A nanobody against a TonB C-terminal domain protein, variant by variant

The target was a TonB C-terminal domain-containing protein from Verrucomicrobiae, and the sequence used may be only one domain of it. Domains of this family are best known for helping to pass energy to transporters in the bacterial outer membrane. All the structures and outcomes below were computed; nobody has measured whether any of these designs binds.

Target sequence: MDIPRFGRRGKFSDDEDDPLGAGDAAEPPVPTLKTQPIYPSALLKKSIGGKVLVTAVVNVSGQVVKATIKQSSGQNDLDKAAVQAVLKWKFKPGKKNGKPVQATCLIPYTFEVKKN

The site combines strand residues, among them P31, L53, C105, L106, P108 and T110, with loop residues such as F12, L20, A22, P28, P29 and K34. Much of it is greasy, with charge at K34 and along an acidic loop that includes D14 and D17.

The binder was a nanobody of 125 residues, numbered sequentially along the chain rather than by an antibody scheme.

Starting binder sequence: QVQLVESGGGLVQAGGSLRLACIASGRTSNLAVMAWFRQAPGKEREFVAAILLFGRKTYYGESVKGRFTISRDNAKNTVYLQMNRLKPEDTAVYFCAAADWFFGLPSVPKRYEFWGQGTQVTVSS

Structure prediction before any mutation:
């Protein structure tokens, strides 16, 4: 399948912040284990939630070797919980020309206290 | 763990409009991206549009830019595709796709884990 051309319409993201550069005909990284964060008990008791977006660097073996906050929830303990969960994700690694490559993924989490 | 259901397809005259909806259900709170693809008879699947569910960035295929608009309902796990000034070449089955991680170009079908069954759009000349 040919991907659409993005000539003058530009790239998938902002030029100065095109963080996920493996847009070639490579096989994408595919999660094989997705971990959920542990809701910090103090924040859970106060019903304090938020949304976190994490940048994950996935190496050629499919391991997450770096996880950093792309968009903070505004609560440091929620952000830390998200990073710890992302570090435990496992992937089938992405490939380019048949060879495993490092890739950068965005992984969101939503912390909310669900009411019955 | 995520199910996607498309609606809003049908028959319309050239120059007309349709609005497709994709409703996500199941464990949807961590969806990162939702997208529309289409496949016409005898052709390969084509990227139509995508929206990031964090940050609201939108992306469009060249053939639909300026005519189609992707949007989402913040209160619902629903993404819409507003299709204006429809042409016979827009005739296709339209598929909704989603993933709970985001990597690379949104135009690549392999980046999406969850897929709907598709809805037929037919544009008569």
């Amino acid at each position: 399948m040919d991907i659409p051309r993005f000539g003058r319409r530009g790239k998938f993201s902002d030029d100065e912040d095109d963080p996920l550069g493996a847009g070639d005909a490579a096989e994408p990284p595919v999660p094989t284990l997705k971990t959920q964060p542990i809701y910090p008990s103090a924040l859970l008791k106060k019903s304090i939630g938020g949304k976190v977006l994490v940048t994950a660097v996935v190496n050629v073996s499919g391991q997450v070797v770096k996880a950093t906050i792309k968009q903070s929830s505004g609560q440091n303990d929620l952000d830390k919980a998200a990073v710890q969960a992302v570090l435990k994700w496992k992937f089938k690694p992405g490939k380019k020309n048949g060879k495993p490559v490092q890739a950068t993924c965005l992984i969101p989490y939503t912390f909310e206290v669900k009411k019955n | 763990q995520v199910q996607l259901v498309e609606s809003g397809g049908g028959l319309v005259q050239a120059g007309g409009s349709l609005r497709l909806a994709c409703i996500a259900s199941g464990r949807t709170s961590n969806l990162a991206v939702m997208a529309w693809f289409r496949q016409a008879p005898g052709k390969e699947r084509e990227f139509v549009a995508a929206i990031l569910l964090f940050g609201r960035k939108t992306y469009y295929g060249e053939s639909v830019k300026g005519r189609f608009t992707i949007s989402r309902d913040n209160a619902k796990n629903t993404v819409y595709l507003q299709m204006n000034r429809l042409k016979p070449e827009d005739t296709a089955v339209y598929f909704c796709a989603a993933a709970d991680w985001f990597f690379g170009l949104p135009s690549v079908p392999k980046r999406y884990e969850f897929w709907g069954q598709g809805t037929q759009v037919t544009v008569s000349s």

In the starting model, CDR3 did most of the work. Binder F103 sat against target A22, P28, P29, A103 and C105, W101 against P31 and C105, and F102 against L20 and L106, while D100 and E113 both formed salt bridges with K34. CDR1 held the edge of the site near Y109 and T110, and F54 in CDR2 covered K51, L53 and P108. This design was the first reference.

The first variant carried F54→Y in CDR2 and W101→F in CDR3. All told, it was predicted to bind the target more weakly. Y54 kept all of F54's contacts with the target, but F101 kept P31 and lost C105, and the neighboring F103 lost A22. The smaller ring at 101 probably covered less of the surface, though the two mutations were not separated.

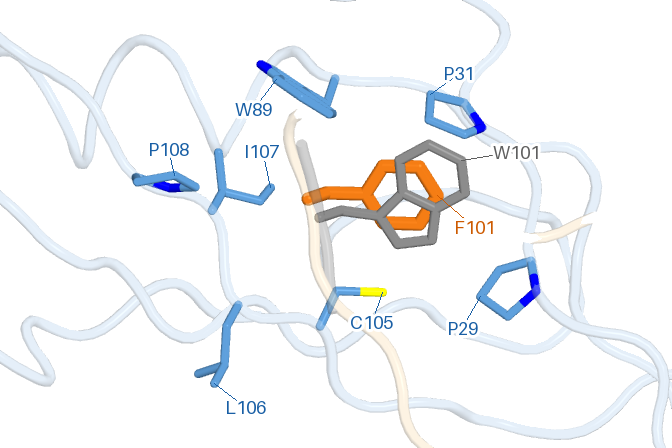
W101→F, with the old side chain in gray, the new one in orange and target residues P29, P31, W89, C105, L106, I107 and P108 in blue. Only one of the repeated predictions is pictured each time, with dashes for its possible hydrogen bonds; a bond that most other predictions lack is treated as absent in the text.

Next came L31→I in CDR1 with F102→W in CDR3. Together they were predicted to leave the binder about as potent as the reference, which therefore stayed in place. Residue 31 only grazed target P108 before and after. W102 kept the backbone-to-backbone hydrogen bond with L106 and its side-chain contact there, but gave up L20. The retained bond may explain why so little changed, since it does not depend on the side chain.

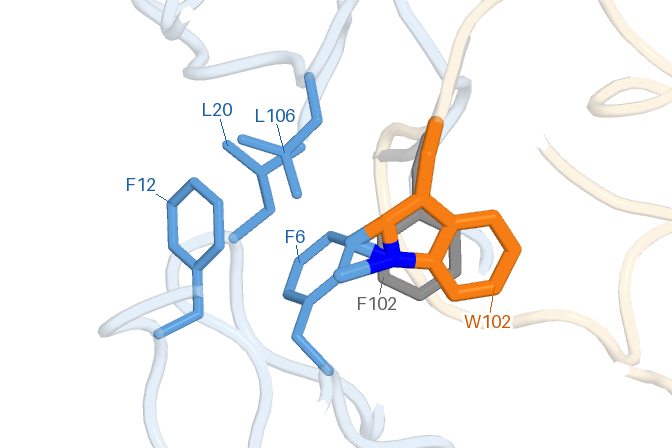
F102→W, shown with target residues F6, F12, L20 and L106.

A triple variant then changed CDR3 alone: D100→Y, F103→L and K110→I. Following these mutations, the complex was predicted to be far less stable. The model no longer placed the binder with confidence, so there are no new contacts to compare. In the reference, D100 paired with K34, F103 filled the greasy patch around P28 and P29, and K110 lay on P28. Loss of the negative charge facing K34 is a likely contributor, but only one of three candidates.

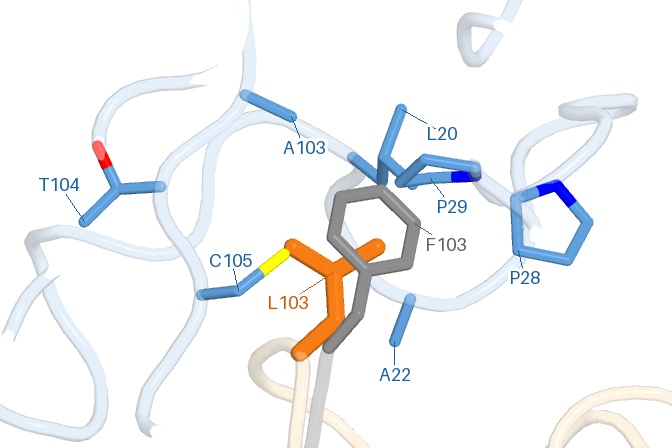
F103→L, shown with target residues L20, A22, P28, P29, A103, T104 and C105.

S29→R in CDR1, F54→W in CDR2 and F103→L in CDR3 were tried together. Model output for this variant was impaired binding to the target. R29 kept its backbone hydrogen bond to T110 and added side-chain contact, and W54 reached V52 and Y109 as well as F54's old partners. L103, however, held only P29 and C105 of the five residues F103 had touched. Leucine's smaller, non-aromatic side chain may have left that patch poorly covered, despite the gains elsewhere.

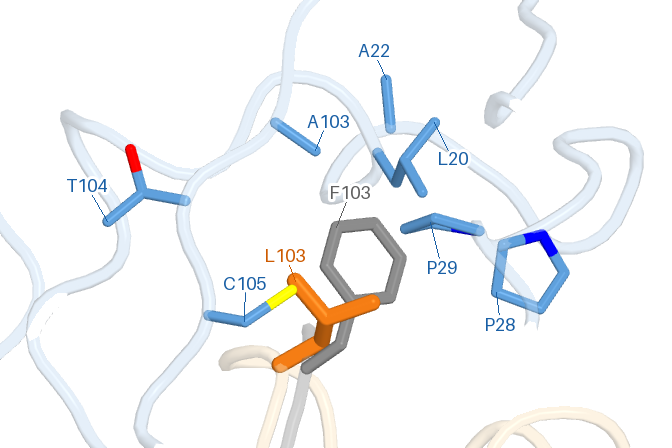
F103→L in this variant, shown with target residues L20, A22, P28, P29, A103, T104 and C105.

L31→Q, F54→L and G104→S touched all three CDRs. The variant was evaluated for its effect on binding, and the predicted call was strongly unfavorable. L54 traded target P108 for Q71, although the binder's own L53 picked up P108. Q31 and S104 lost the slight contacts their predecessors had made. N30 also lost Y109 and its bond to the backbone of T110, and D100 no longer lay against K34. The damage was spread too widely to assign to one mutation.

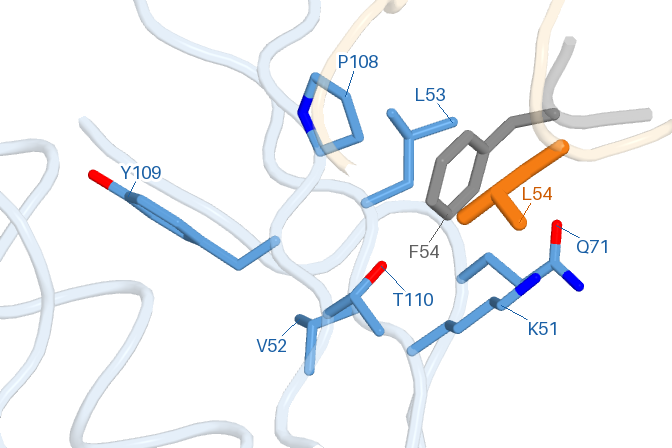
F54→L, shown with target residues K51, V52, L53, Q71, P108, Y109 and T110.

The following variant placed two tryptophans side by side in CDR3, F102→W and F103→W. All told, it was predicted to bind the target more strongly, and both mutations were carried forward into a new reference. W102 again kept its backbone bond with L106 while losing L20. W103 gave up A22 but reached L20 and E27, keeping P28, P29, A103 and C105. W101, unchanged, gained a side-chain hydrogen bond to the backbone of P29, while F54 lost P108. Since F102→W had made little difference alongside L31→I, the larger aromatic surface at 103 is the likelier source of the gain, though this was not tested alone.

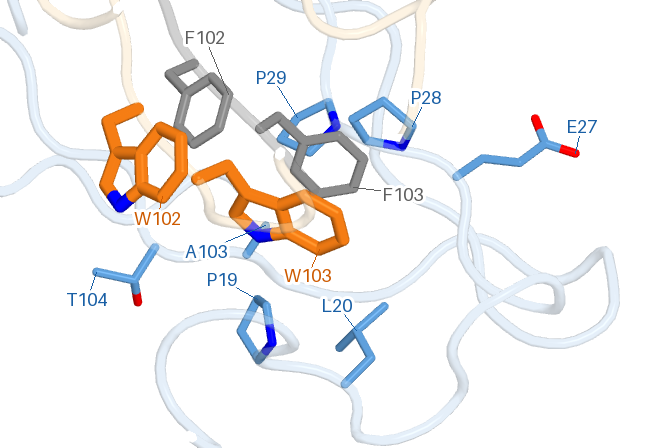
F103→W and F102→W, shown with target residues P19, L20, E27, P28, P29, A103 and T104.

On that reference, R27→Y in CDR1 was paired with P106→K in CDR3. The change was predicted to render the binder far less potent. R27 had only brushed Q36, and Y27 lost even that. P106 had rested on target F12; K106 instead formed a salt bridge with D18, while F54 moved onto F12. The new charge pair evidently did not compensate in the model, perhaps because a greasy contact had been exchanged for a charged one.

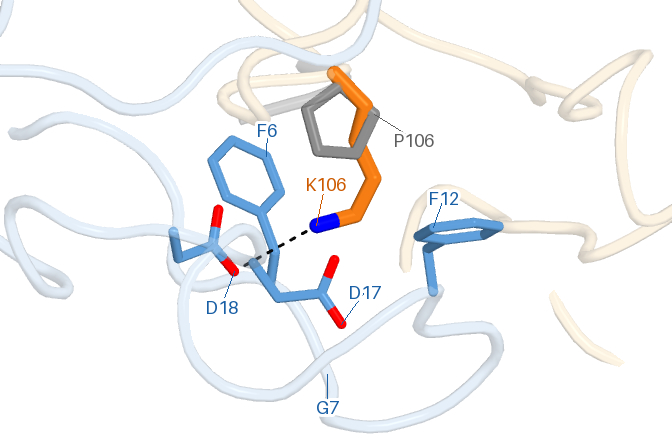
P106→K, shown with target residues F6, G7, F12, D17 and D18.

Y59→F in CDR2 and D100→I in CDR3 came next. Following them, the complex was predicted to be far less stable. Y59 had lain against target D17, and F59 made no steady contact. I100 still touched K34 and added W89, but it could not form the salt bridge. An uncharged side chain facing a lysine is a plausible reason for much of the loss, with a share possibly due to position 59.

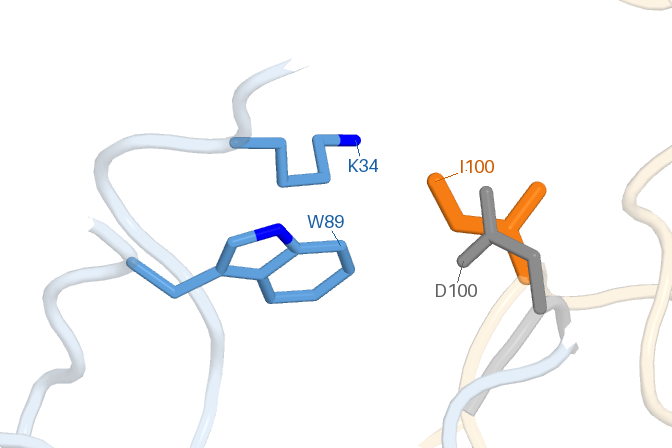
D100→I, shown with target residues K34 and W89.

L31→D in CDR1 was then combined with D100→L in CDR3. Model output was severely impaired binding to the target, with no reliable placement of the complex. L31 had made only slight contact with P108, whereas D100 had held K34 by charge. The loss of that charge again offers a reasonable explanation, but an acid at 31 may have done harm too.

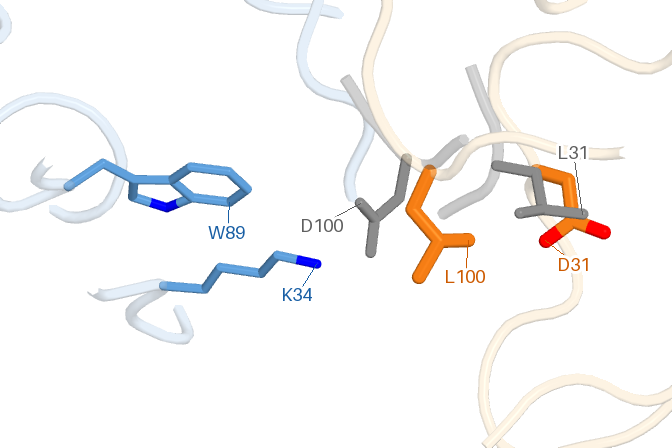
D100→L and L31→D, shown with target residues K34 and W89.

Three polar or charged positions were altered together: K57→Y and Y59→I in CDR2, and E113→Y in CDR3. The predicted call on binding was strongly unfavorable, and the model could not settle on a complex. In the reference, K57 formed a salt bridge with D14 and touched D17, Y59 also lay on D17, and E113 paired with K34. Two charge pairs were therefore removed at once, which probably hurt, although their separate weights are unknown.

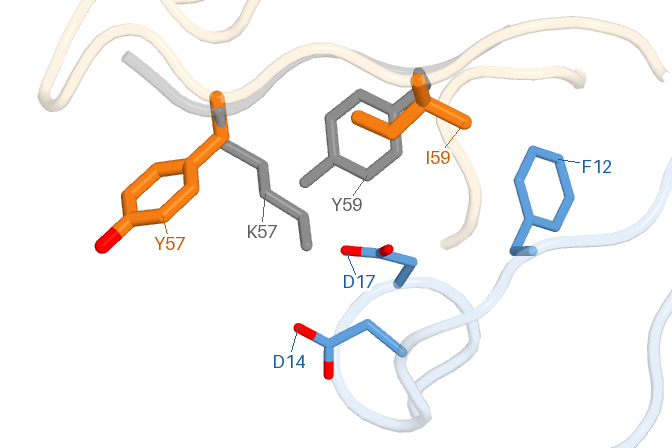
K57→Y and Y59→I, laid onto the earlier design's pose, with target residues F12, D14 and D17.

W101→Y, L105→I and V108→N, all in CDR3, made up the next variant. All told, it was predicted to bind the target about as well as the reference, so none of the three was kept. Y101 preserved the hydrogen bond to the backbone of P29 and the contacts with P31 and C105, and added F91. I105 settled on G21, A22 and G23, where L105 had made only light contact. N108 exchanged V108's contact with P28 for a side-chain bond to the backbone of A26. These contacts look favorable, and they do not explain why there was no net gain.

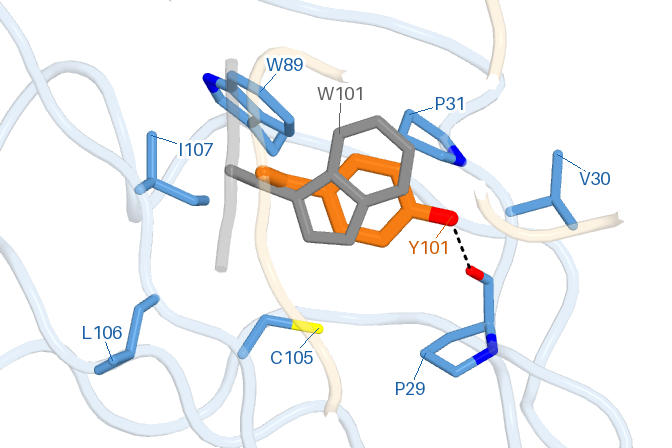
W101→Y, shown with target residues P29, V30, P31, W89, C105, L106 and I107.

N30→Y and L31→R in CDR1 were joined by F54→N in CDR2. This was predicted to render the binder far less potent, again without a dependable complex. N30 had bonded through its side chain to Q36 and to the backbone of T110 while lying against Y109. F54 had covered L53 and L106 of the target. A small polar residue at 54 is poorly suited to that greasy surface, and Y30 may have lost the bonds made by the asparagine.

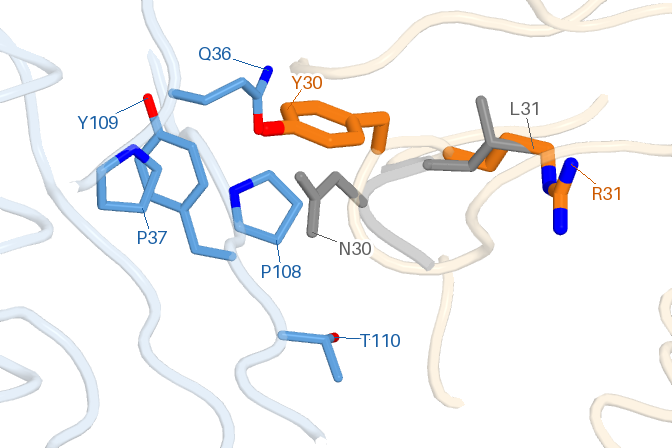
N30→Y and L31→R, laid onto the earlier design's pose, with target residues Q36, P37, P108, Y109 and T110.

W101→Y and L105→I then returned without the change at 108. Following these two mutations, the complex was predicted to be more stable, and both were carried forward. Y101 made the same contacts as before, including F91 and the bond to the backbone of P29. I105 made only light contact, and W103 lost C105. Tyrosine offers both an aromatic ring and a polar group, which suits a site with prolines and an exposed backbone. The comparison also implies that V108→N had cost something in the earlier trio.

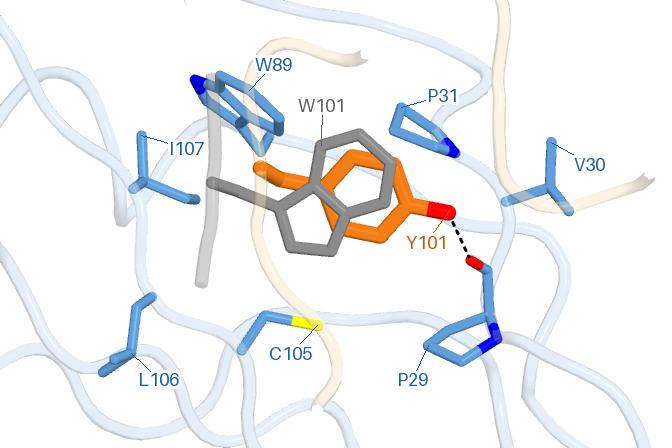
W101→Y, shown with target residues P29, V30, P31, W89, C105, L106 and I107.

W103→F and V108→G were tested on this reference. Model output was impaired binding to the target. F103 kept P28 and P29 and touched L20 and C105, but lost A25 and E27. G108, having no side chain to offer, lost V108's contact with P28. Less bulk at both positions is a reasonable explanation, though the shares cannot be separated.

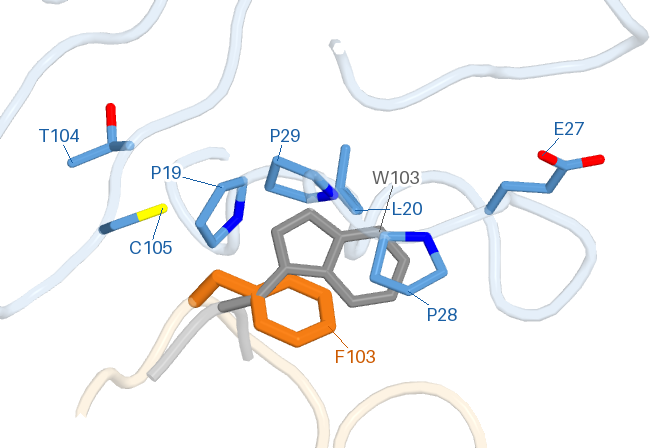
W103→F, shown with target residues P19, L20, E27, P28, P29, T104 and C105.

D100→P and Y101→H altered adjacent CDR3 residues. The predicted call was strongly unfavorable, and the complex had no trustworthy placement. D100 had supplied the salt bridge to K34, and Y101 the bond to the backbone of P29 along with contacts to P31, F91 and C105. Proline carries no charge to answer K34, which probably accounts for part of the loss.

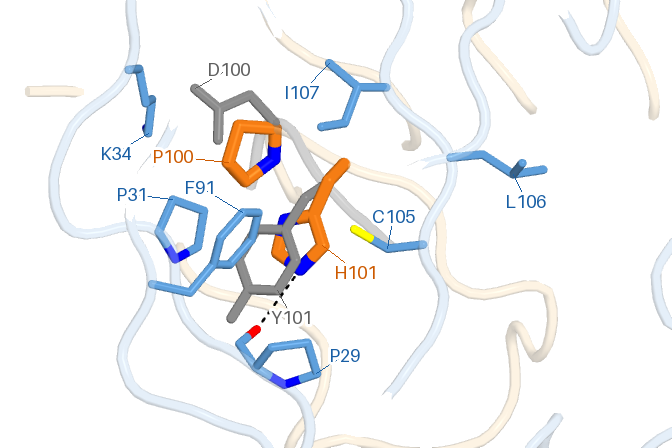
Y101→H and D100→P, shown with target residues P29, P31, K34, F91, C105, L106 and I107.

R56→D in CDR2 was combined with V108→N and R111→Q in CDR3. All told, the variant was predicted to bind the target more strongly, and all three mutations entered the reference. Residue 56 made no steady contact either before or after. N108 again replaced contact with P28 by a side-chain bond to the backbone of A26, while Q111 touched P28 more lightly than R111 had. As V108→N had not helped earlier, the contacts do not show which mutation, or which combination, brought the gain.

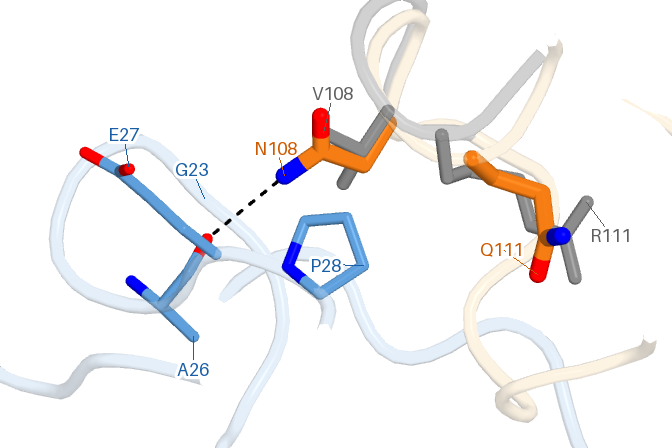
V108→N and R111→Q, with the old binder laid onto the new pose and target residues G23, A26, E27 and P28.

Y101→K and W103→F came next, both in CDR3. They were predicted to render the binder less potent at binding the target. K101 still touched P31 but lost C105 and the bond to the backbone of P29, and its positive charge lay close to that of K34. F103 kept P28 and P29 and gained C105, but lost A26 and E27. Repulsion between the two lysines is a likely contributor, alongside the smaller ring at 103.

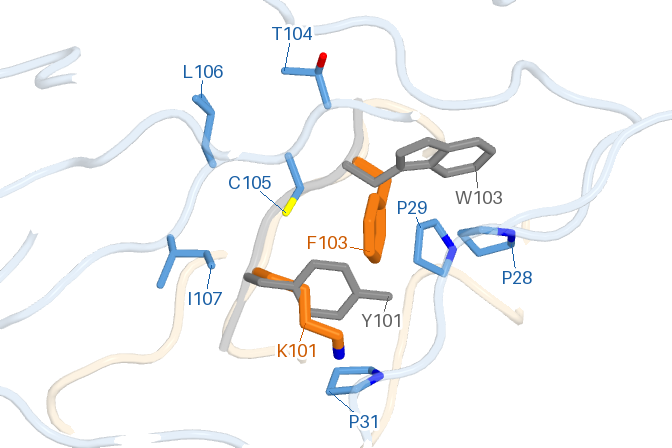
W103→F and Y101→K, shown with target residues P28, P29, P31, T104, C105, L106 and I107.

F54→I and Y59→K in CDR2 were tried with D100→L in CDR3. Following them, the complex was predicted to be far less stable. I54 kept L53 but exchanged L106 for P108, and K59 remained on F12. L100 still lay against K34 without the salt bridge, while N30 gained a hydrogen bond to T110. The missing charge at 100 is the clearest loss among these contacts.

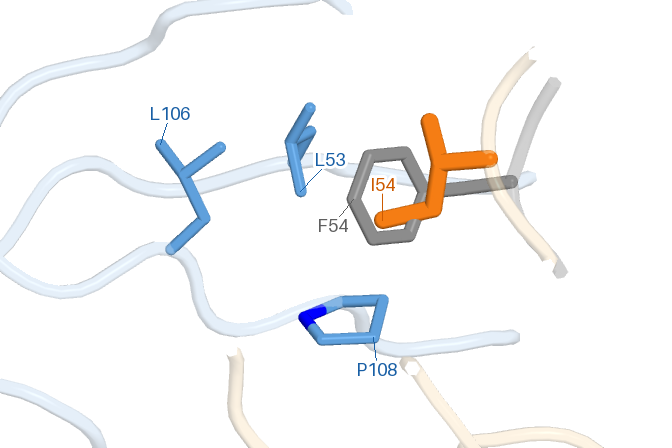
F54→I, shown with target residues L53, L106 and P108.

The reference therefore remained the design carrying R56→D, W101→Y, F102→W, F103→W, L105→I, V108→N and R111→Q. It was the best of the run, predicted to bind far more strongly than the starting nanobody, with a confidently modeled interface.

Final binder sequence: QVQLVESGGGLVQAGGSLRLACIASGRTSNLAVMAWFRQAPGKEREFVAAILLFGDKTYYGESVKGRFTISRDNAKNTVYLQMNRLKPEDTAVYFCAAADYWWGIPSNPKQYEFWGQGTQVTVSS

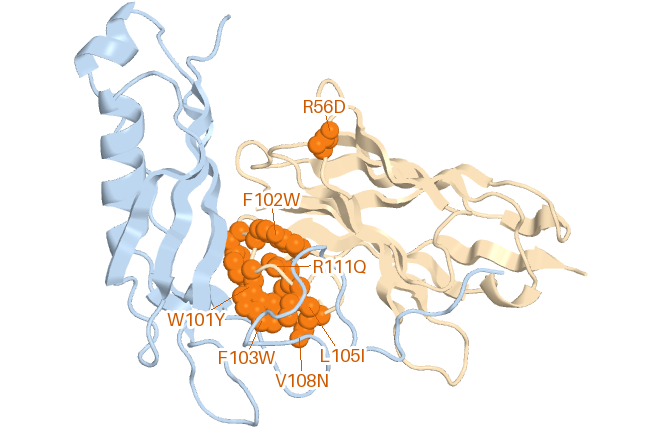
The whole final complex, with the target in pale blue, the binder in pale orange and the side chains that differ from the start as orange spheres.

What the predictions favor is a CDR3 that matches charge at K34 and lays aromatic bulk over the neighboring greasy surface. Position 100 should stay acidic: tyrosine, isoleucine, leucine and proline there all appeared in variants that fell far behind, though always with other mutations. E113 also pairs with K34 and is best kept, on the thinner evidence of one combined variant.

Position 103 wants a large aromatic residue to cover P28 and P29. Tryptophan was in the improved designs, while leucine in place of phenylalanine, and phenylalanine in place of tryptophan, appeared only in weaker ones. At 101, tyrosine did best, combining contact on P31 with a bond to the backbone of P29; phenylalanine, histidine and lysine all came with losses. Position 102 seems more tolerant, as its backbone bond to L106 survived the change to tryptophan.

In CDR2, F54 suits the greasy surface around L53, and none of its five replacements appeared in an improved variant. K57, facing D14, and Y59, resting on F12 in the final model, are also safer left alone. So are N30, with its bonds at the edge of the site, and P106, lying on F12. Asparagine at 108 can reach the backbone of A26, but its value seems to depend on its companions. Above all, the predictions advise against removing the charge that answers K34, placing a positive charge beside it, or shrinking the aromatic residue over P28 and P29. Because most mutations were tested in groups, these preferences are best treated as hypotheses for single-mutation tests and, eventually, binding measurements.